Interviewer: The target is a nitrogen regulatory protein of the P-II family, from Bacteroidales.

Target sequence: MKLIVVMSVEDVKDSILAILQKASVPVLSMVDTKGMKPAVSLAFAASWLGKEKQIYNSLLYFSFTDEEKANRVVSLIDEYNNQEKCIFPAHAFVLPVENSSLK

Starting minibinder: GKKEIKESYEVKVNIEDPEKIEEAVDKLAKAMSKYYKVSEEDIRKALRLILEALFEKTPGFFSEITVRIIVFASH

In silico complex, binder last:
């Protein structure tokens, strides 16, 4: 069991959702950052979010899924970034879920 | 092909208030446990890390966020 996290600007939401669906991710959680203050320090945000310089109107997507699907998402996001001329590429991260069990 | 969203669920969270963050984590974990094959406790741990990272790394950056759970139509 893995936690897949994706971050992108809102403008590419439909492309990211299509990638997640292509990777067979069955359920998605999405964080909408509406109400974000635009004057927040971009240097601080960039240091945490990698190369993303503006997180205004940014979306965060996450899902608990298996390792195969999570790795497929990473591969598809990398391919998307290579093919597109986006100023703000999408970012994907895979984190382990080490203690998940049915209770 | 066409994307099909079968169901969605939204939670609005005021992240300027730490007490509201804890309320949101509990509410989201209960809702998310219906859709993921992951215990509420593990969901709470992951949500707390994600939300606190957003809050800690971008203080004052968000005043309110909306978390949506989207279920894609399978097959």
């Amino acid at each position: 069991m893995k936690l897949i996290v994706v971050m992108s600007v809102e403008d590419v939401k439909d492309s990211i959702l299509a990638i997640l669906q292509k990777a067979s991710v069955p359920v998605l959680s999405m964080v909408d950052t509406k109400g974000m203050k635009p004057a927040v320090s971009l240097a601080f945000a960039a240091s945490w979010l990698g190369k993303e310089k503006q997180i205004y109107n940014s979306l965060l997507y996450f899902s608990f899924t298996d390792e195969e699907k999570a790795n497929r998402v990473v591969s598809l996001i990398d391919e998307y970034n290579n093919q597109e001329k986006c100023i703000f590429p999408a970012h994907a991260f895979v984190l382990p879920v080490e203690n998940s069990s049915l209770k | 092909g066409k994307k099909e969203i079968k169901e969605s669920y939204e939670v609005k969270v005021n992240i300027e208030d730490p007490e509201k963050i804890e309320e949101a984590v509990d509410k989201l974990a209960k809702a998310m446990s219906k859709y993921y094959k992951v215990s509420e406790e593990d969901i709470r741990k992951a949500l707390r890390l994600i939300l606190e990272a957003l809050f800690e790394k971008t203080p004052g950056f968000f005043s309110e966020i909306t978390v949506r759970i989207i279920v894609f139509a399978s097959h």

Designer: Nothing here is measured; the structures and all effects on binding are a model's predictions.

Interviewer: The first candidate changes binder Lys57 to Phe, Thr58 to Met and Phe72 to Tyr. How does it fare?

Designer: It is about level by the score, so the starting design remains the template, our running best. There, Lys57 in helix 2 grazes target Trp48, loop residue Thr58 rests against target Phe44, and Phe72 in strand 2 meets target Leu28. The candidate has no reliable pose, so its contacts are unknown.

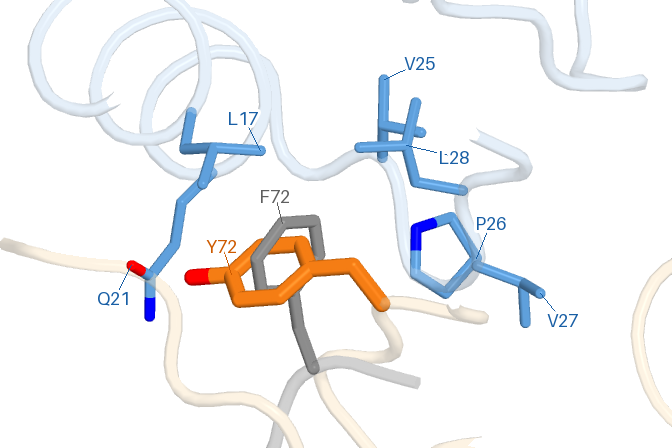
Phe72 to Tyr, overlaid on the template's pose near target Pro26 and Leu28, with the old side chain gray, the new one orange and target residues blue. Dashes in these pictures mark polar contacts in a single prediction; a bond that most other predictions lack is treated as absent in the text.

Interviewer: What about Ala46 to Phe, Arg68 to Gln and Phe72 to Tyr?

Designer: That underperforms in silico. In the template, Ala46 in helix 2 lies against target Phe64, and Arg68 pairs its backbone with target Met30. A ring at 46 might crowd the interface, but the pose is uncertain and no mutation is isolated.

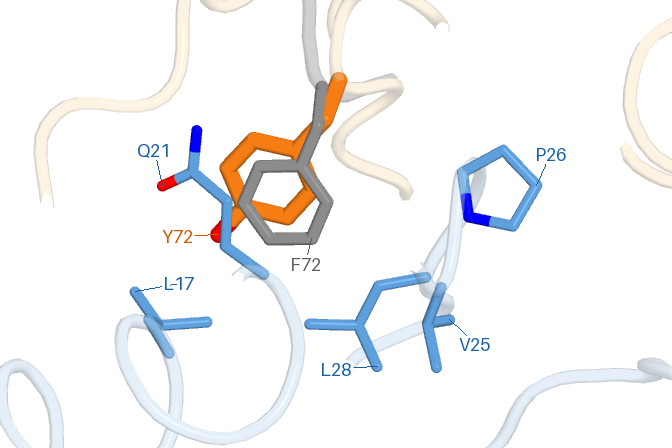
Phe72 to Tyr, overlaid on the template's pose beside target Gln21, Pro26 and Leu28.

Interviewer: And Ile50 to Glu with Ala73 to Met?

Designer: The pair comes out behind in the prediction. Ile50 in helix 2 contacts target Phe62, while loop residue Ala73 only brushes target Gln21. The candidate cannot be placed confidently, though burying a carboxylate against an aromatic ring is a plausible cost.

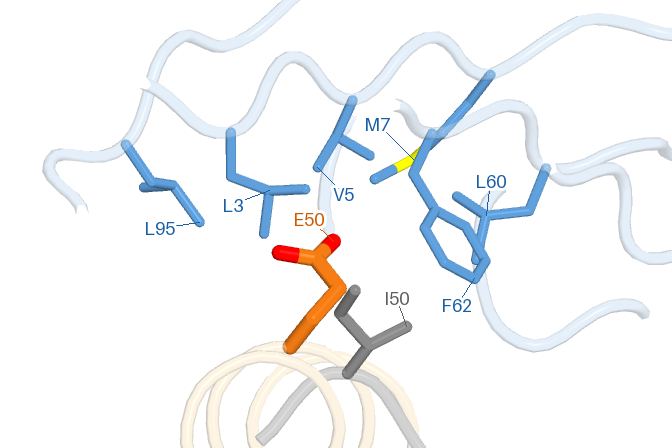
Ile50 to Glu among target Leu3, Leu60 and Phe62.

Interviewer: What does Lys57 to Leu do alone?

Designer: The prediction is essentially unchanged, and the template stays. Lysine's marginal touch on target Trp48 gives way to no persistent contact, suggesting that this position contributes little.

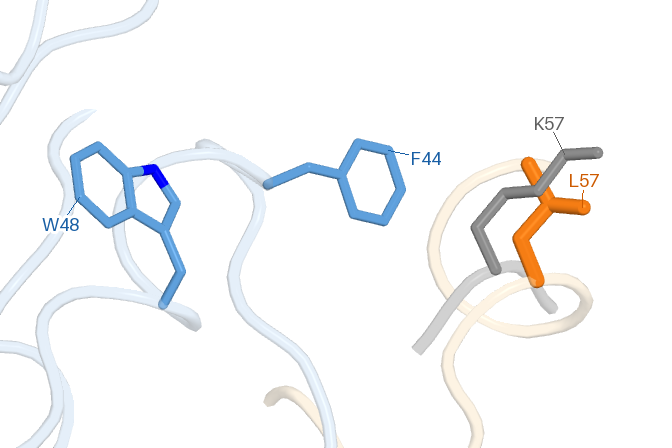
Lys57 to Leu near target Phe44 and Trp48.

Interviewer: And Phe72 to Asn alone?

Designer: It is expected to be a weaker binder. Phe72 hydrogen-bonds backbone to backbone with target Pro26 and covers target Leu28. A small polar amide probably cannot replace that hydrophobic cover, although there is no dependable pose to confirm it.

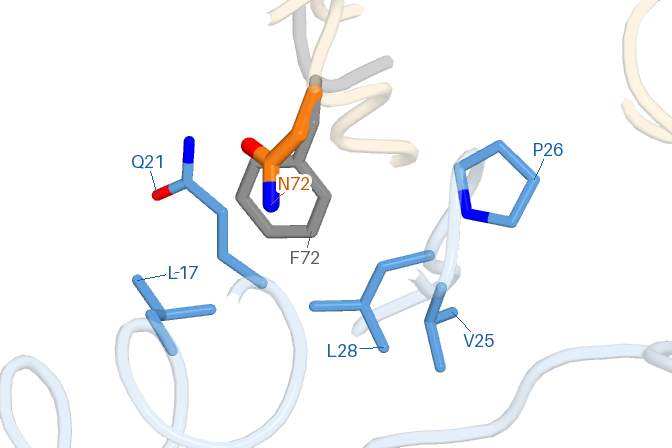
Phe72 to Asn, overlaid on the template's pose by target Pro26 and Leu28.

Interviewer: How about Tyr36 to Phe, Ala53 to Ile and Ile69 to Val?

Designer: They roughly tie with the template in silico and are not kept. In helix 1, Phe36 retains packing against target Val27, Ser63 and Phe64 and adds Leu28, but loses tyrosine's hydrogen bonds to target Ser29 and the Phe62 backbone. Position 53 leaves target Trp48, and 69 stays peripheral. A new salt bridge from binder Arg68 to target Asp32 may offset the losses.

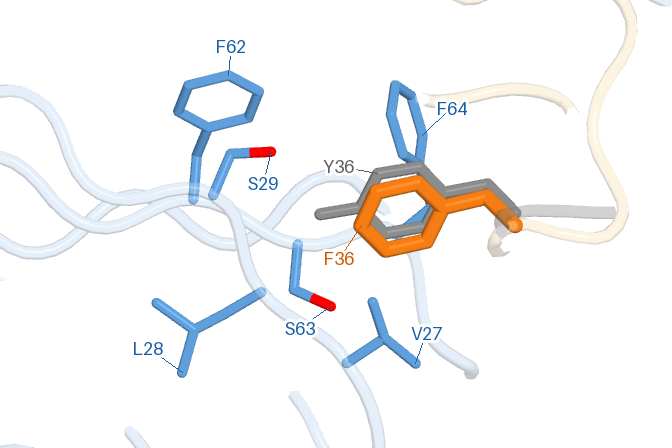
Tyr36 to Phe beside target Val27, Ser29 and Phe64.

Interviewer: What follows from Glu64 to Asp and Ile69 to Asn, both in binder strand 2?

Designer: The candidate is inferior by the score. Glu64 only skims target Lys34, as Ile69 does target Val27, Leu28 and Ser29. With the new pose unresolved, those faint contacts do not explain the decline.

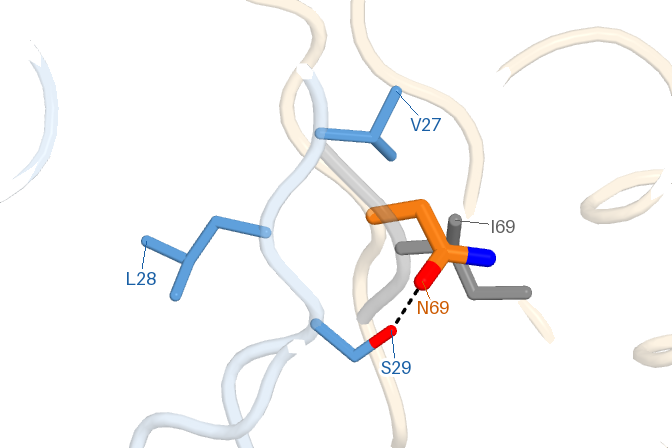
Ile69 to Asn alongside target Val27, Leu28 and Ser29.

Interviewer: And Ser39 to Asn, in the loop between the binder's helices?

Designer: It comes out ahead in the prediction and becomes the template. Serine has no lasting target contact, whereas the longer asparagine reaches target Leu102. Binder Asp42 also gains target Val97, while binder Tyr35 loosens from target Val27. The extra reach may help seat this loop.

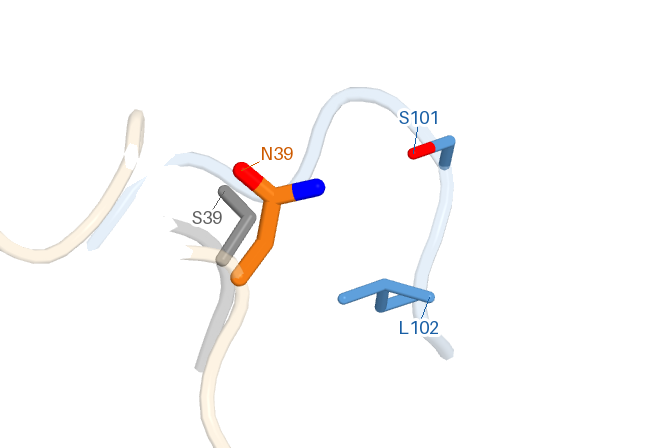
Ser39 to Asn near target Ser101 and Leu102.

Interviewer: What happens with Met32 to Leu and Lys45 to Asn?

Designer: This candidate outperforms the template in silico, and both mutations carry forward. Met32 in helix 1 touches target Phe62 and Phe64; leucine keeps only Phe62. Asn45 in helix 2 gives up lysine's glancing contact with target Glu98. Less flexible leucine may suit the aromatic patch, but the contacts offer no clear explanation.

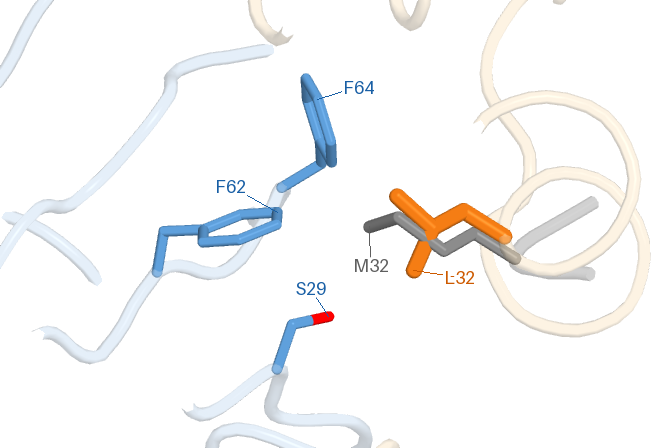
Met32 to Leu beside target Phe62 and Phe64.

Interviewer: Next are Gly1 to Ser, Glu4 to Gln and Phe72 to Leu.

Designer: The result is expected to be a stronger binder and becomes the template. Position 1 stays free of the target. Loop residue 4 trades packing against target Gln21 for a hydrogen bond to the backbone of target Asp14, perhaps easier without its negative charge. Leu72 sheds packing against target Pro26 but keeps the backbone bond there, along with target Leu20, Gln21 and Leu28.

Elsewhere, binder Tyr36 gains target Leu28, binder Ile70 gains target Met30, and the backbone of binder Ala73 bonds to target Gln21. Leucine may let the strand settle closer, though the credit cannot be divided.

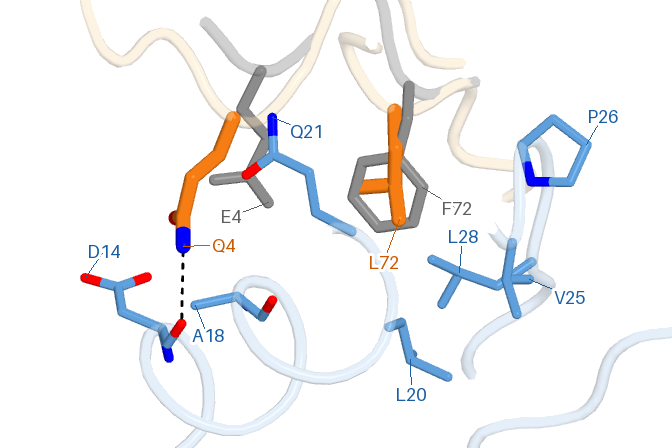
Phe72 to Leu and Glu4 to Gln with target Asp14, Leu20, Gln21 and Leu28.

Interviewer: What of Tyr35 to Phe, Phe62 to Val and Ile70 to Phe in the binder?

Designer: They come out far behind in the prediction. Position 35 remains marginal, while loop residue 62 loses target Gly35 and Met36. Phe70 keeps its backbone bond to target Leu28 but packs only against target Met30. The binder shifts, separating its Leu47 from target Phe62 and its Leu72 from target Leu20. Extra bulk at 70 or lost bulk at 62 could be responsible.

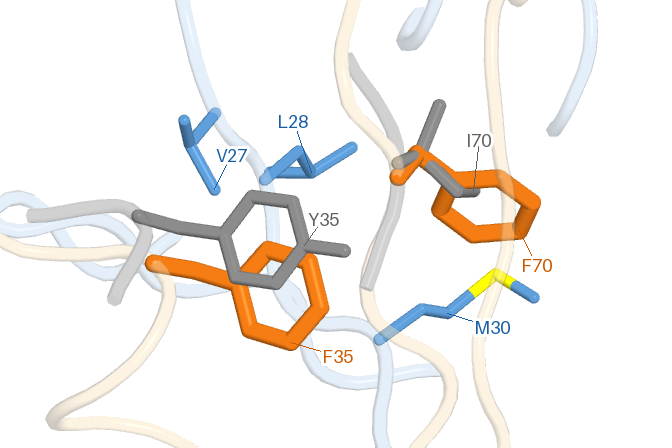
Ile70 to Phe and Tyr35 to Phe by target Val27, Leu28 and Met30.

Interviewer: And Ile5 to Val with Ile50 to Val?

Designer: That is expected to be a much weaker binder. Each side chain loses just one carbon, yet position 5 drops its light touch on target Leu17, and Val50 leaves target Phe62, only grazing target Leu3. As with glutamate at 50, lost hydrophobic packing is a likely cause, though neither candidate isolates it.

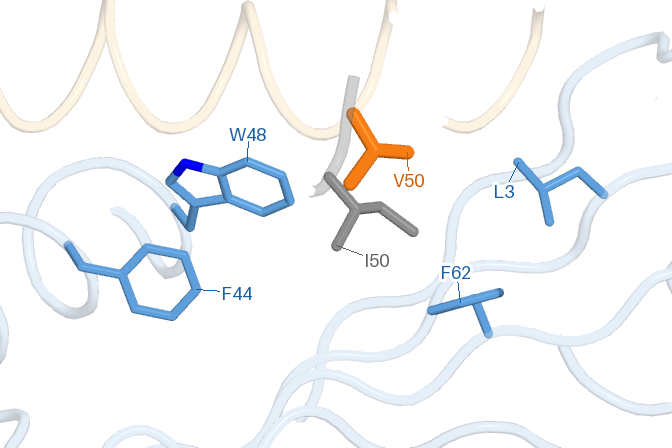
Ile50 to Val near target Leu3 and Phe62.

Interviewer: How do Glu41 to Gln, Ile70 to Leu and Leu72 to Ala fare?

Designer: They are far inferior by the score. Glu41 has no stable target partner, but Ile70 and Leu72 together cover target Leu20, Gln21, Leu28 and Met30. Reshaping one and truncating the other probably undermines the strand's packing, though no trustworthy pose emerges.

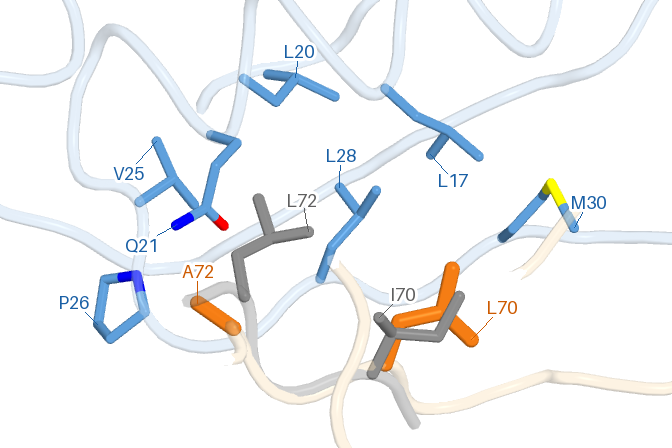
Leu72 to Ala and Ile70 to Leu with target Leu20, Leu28 and Met30.

Interviewer: What about Ala53 to Glu with Leu72 to Phe?

Designer: The combination underperforms in silico. In helix 2, position 53 exchanges target Phe44 for Trp48 and a hydrogen bond to target Ser47. Phe72 regains packing against target Pro26, but the contacts that binder Tyr36, Ile70 and Ala73 gained alongside Leu72 disappear. That supports leucine as the better fit, although Glu53 may also matter.

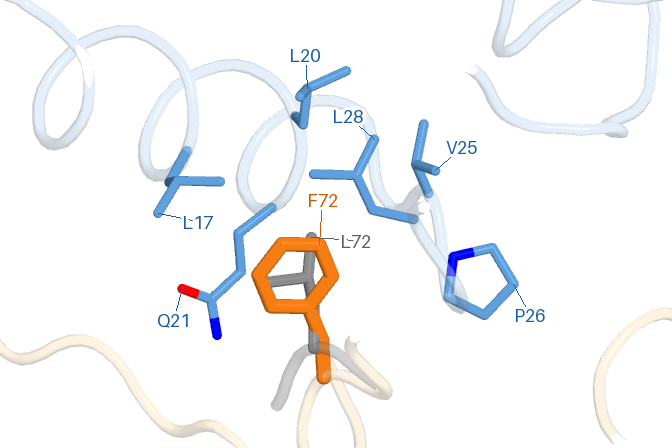
Leu72 to Phe among target Leu20, Gln21, Pro26 and Leu28.

Interviewer: And Glu41 to Lys with Ala46 to Ser, both in helix 2?

Designer: This pair is superior by the score and joins the template. Neither residue at 41 holds a target contact, and serine is small enough to keep alanine's place against target Phe64. That ring gains binder Leu47 and loses binder Val38, while binder Asp42 leaves target Val97. Subtle repacking or the charge reversal could account for the gain.

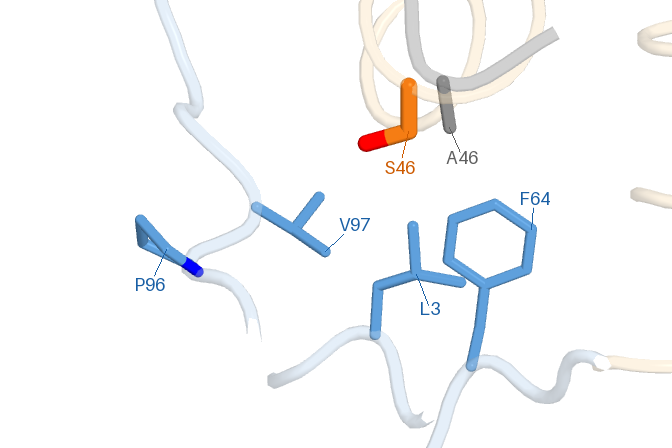
Ala46 to Ser near target Phe64, Pro96 and Val97.

Interviewer: What comes of Lys3 to Val, Tyr36 to Gln and Thr58 to Ser?

Designer: The prediction hardly moves, so the template stands. Gln36 packs less widely than tyrosine but keeps target Val27 and hydrogen-bonds to target Ser63 and the Phe64 backbone. Val3 picks up target Leu17 and Ala18, and Ser58 meets target Met36. These gains may balance contacts lost by binder Gln4, Ile5 and Leu32.

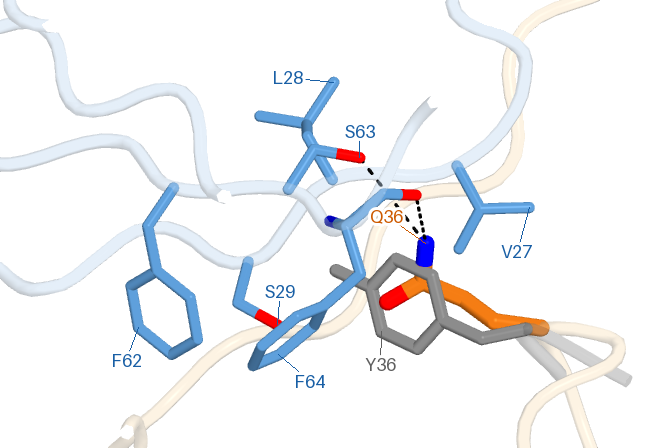
Tyr36 to Gln beside target Val27, Ser63 and Phe64.

Interviewer: And Tyr36 to Phe with Arg68 to Lys?

Designer: It underperforms by a wide margin in silico. Phe36 keeps the ring's packing but lacks the hydrogen bonds to target Ser29 and Phe62. Lys68 retains backbone pairing with target Met30 and avoids arginine's closeness to positively charged target Lys13, yet no longer packs against Met30. Since Phe36 is tolerated in an earlier candidate, I suspect position 68 or the combination.

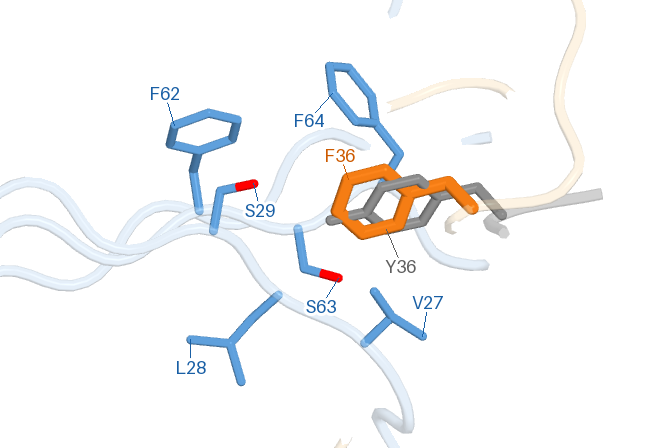
Tyr36 to Phe with target Ser29, Phe62 and Phe64.

Interviewer: How about Lys57 to Ala and Thr58 to Ser?

Designer: Predicted binding is about the same, and neither is kept. Both positions lack regular partners in the template; now Ala57 meets target Val40 and Phe44, and Ser58 meets target Met36. Contact in this region seems to add little.

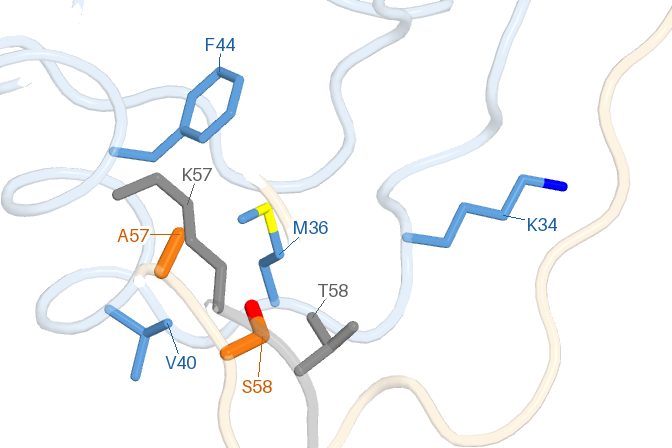
Lys57 to Ala and Thr58 to Ser near target Met36, Val40 and Phe44.

Interviewer: What about Tyr36 to Asp and Leu54 to Trp?

Designer: They come out roughly even in the prediction, leaving the template in place. Asp36 retains only target Val27. In helix 2, position 54 leaves target Leu60, and the large indole spreads over target Val31, Thr33, Gly35 and Met36, hydrogen-bonding to the backbone of target Lys34. That new surface may compensate for losing tyrosine.

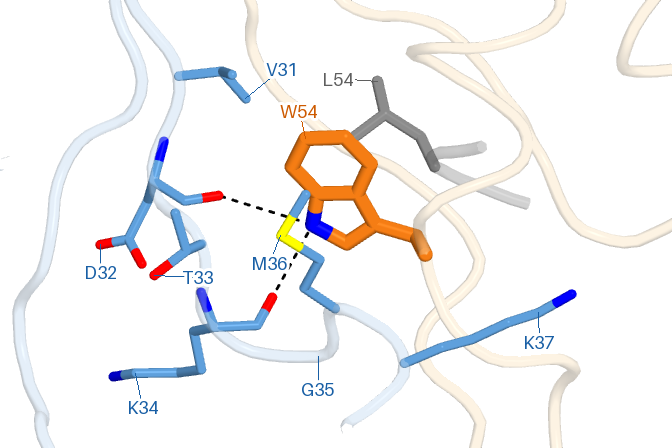
Leu54 to Trp along target Val31, Thr33, Lys34 and Met36.

Interviewer: Which design is best overall?

Designer: The template carrying Gly1 to Ser, Glu4 to Gln, Met32 to Leu, Ser39 to Asn, Glu41 to Lys, Lys45 to Asn, Ala46 to Ser and Phe72 to Leu. It comes out far ahead of the start in the prediction, with a confidently modelled interface.

Final sequence: SKKQIKESYEVKVNIEDPEKIEEAVDKLAKALSKYYKVNEKDIRNSLRLILEALFEKTPGFFSEITVRIIVLASH

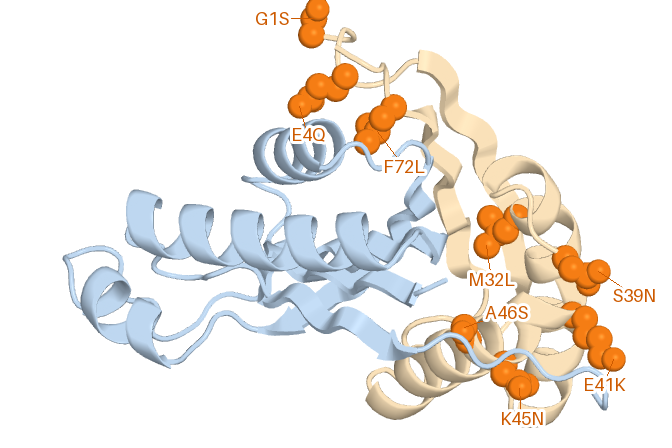
The final complex, with the target pale blue, the binder pale orange and side chains that differ from the start as orange spheres.

Interviewer: What does this target want from a binder?

Designer: The predictions favor a strand whose positions 68, 70 and 72 pair with the backbone of target Met30, Leu28 and Pro26. They prefer side chains that also cover that surface: arginine at 68 despite the nearby positive charge, isoleucine at 70 and leucine at 72.

They also favor aliphatic residues at binder 32, 43, 47 and 50 over target Phe62 and Phe64, a small residue at 46 and asparagine at 39. Binder Tyr36 supplies both packing and hydrogen bonds, though it appears replaceable when contacts are gained elsewhere.

They disfavor small or polar residues at 72, a shorter or charged one at 50, bulky rings at 46 or 70, and replacing Arg68. Of those warnings, only asparagine at 72 rests on an isolated mutation; the rest are inferred from combinations.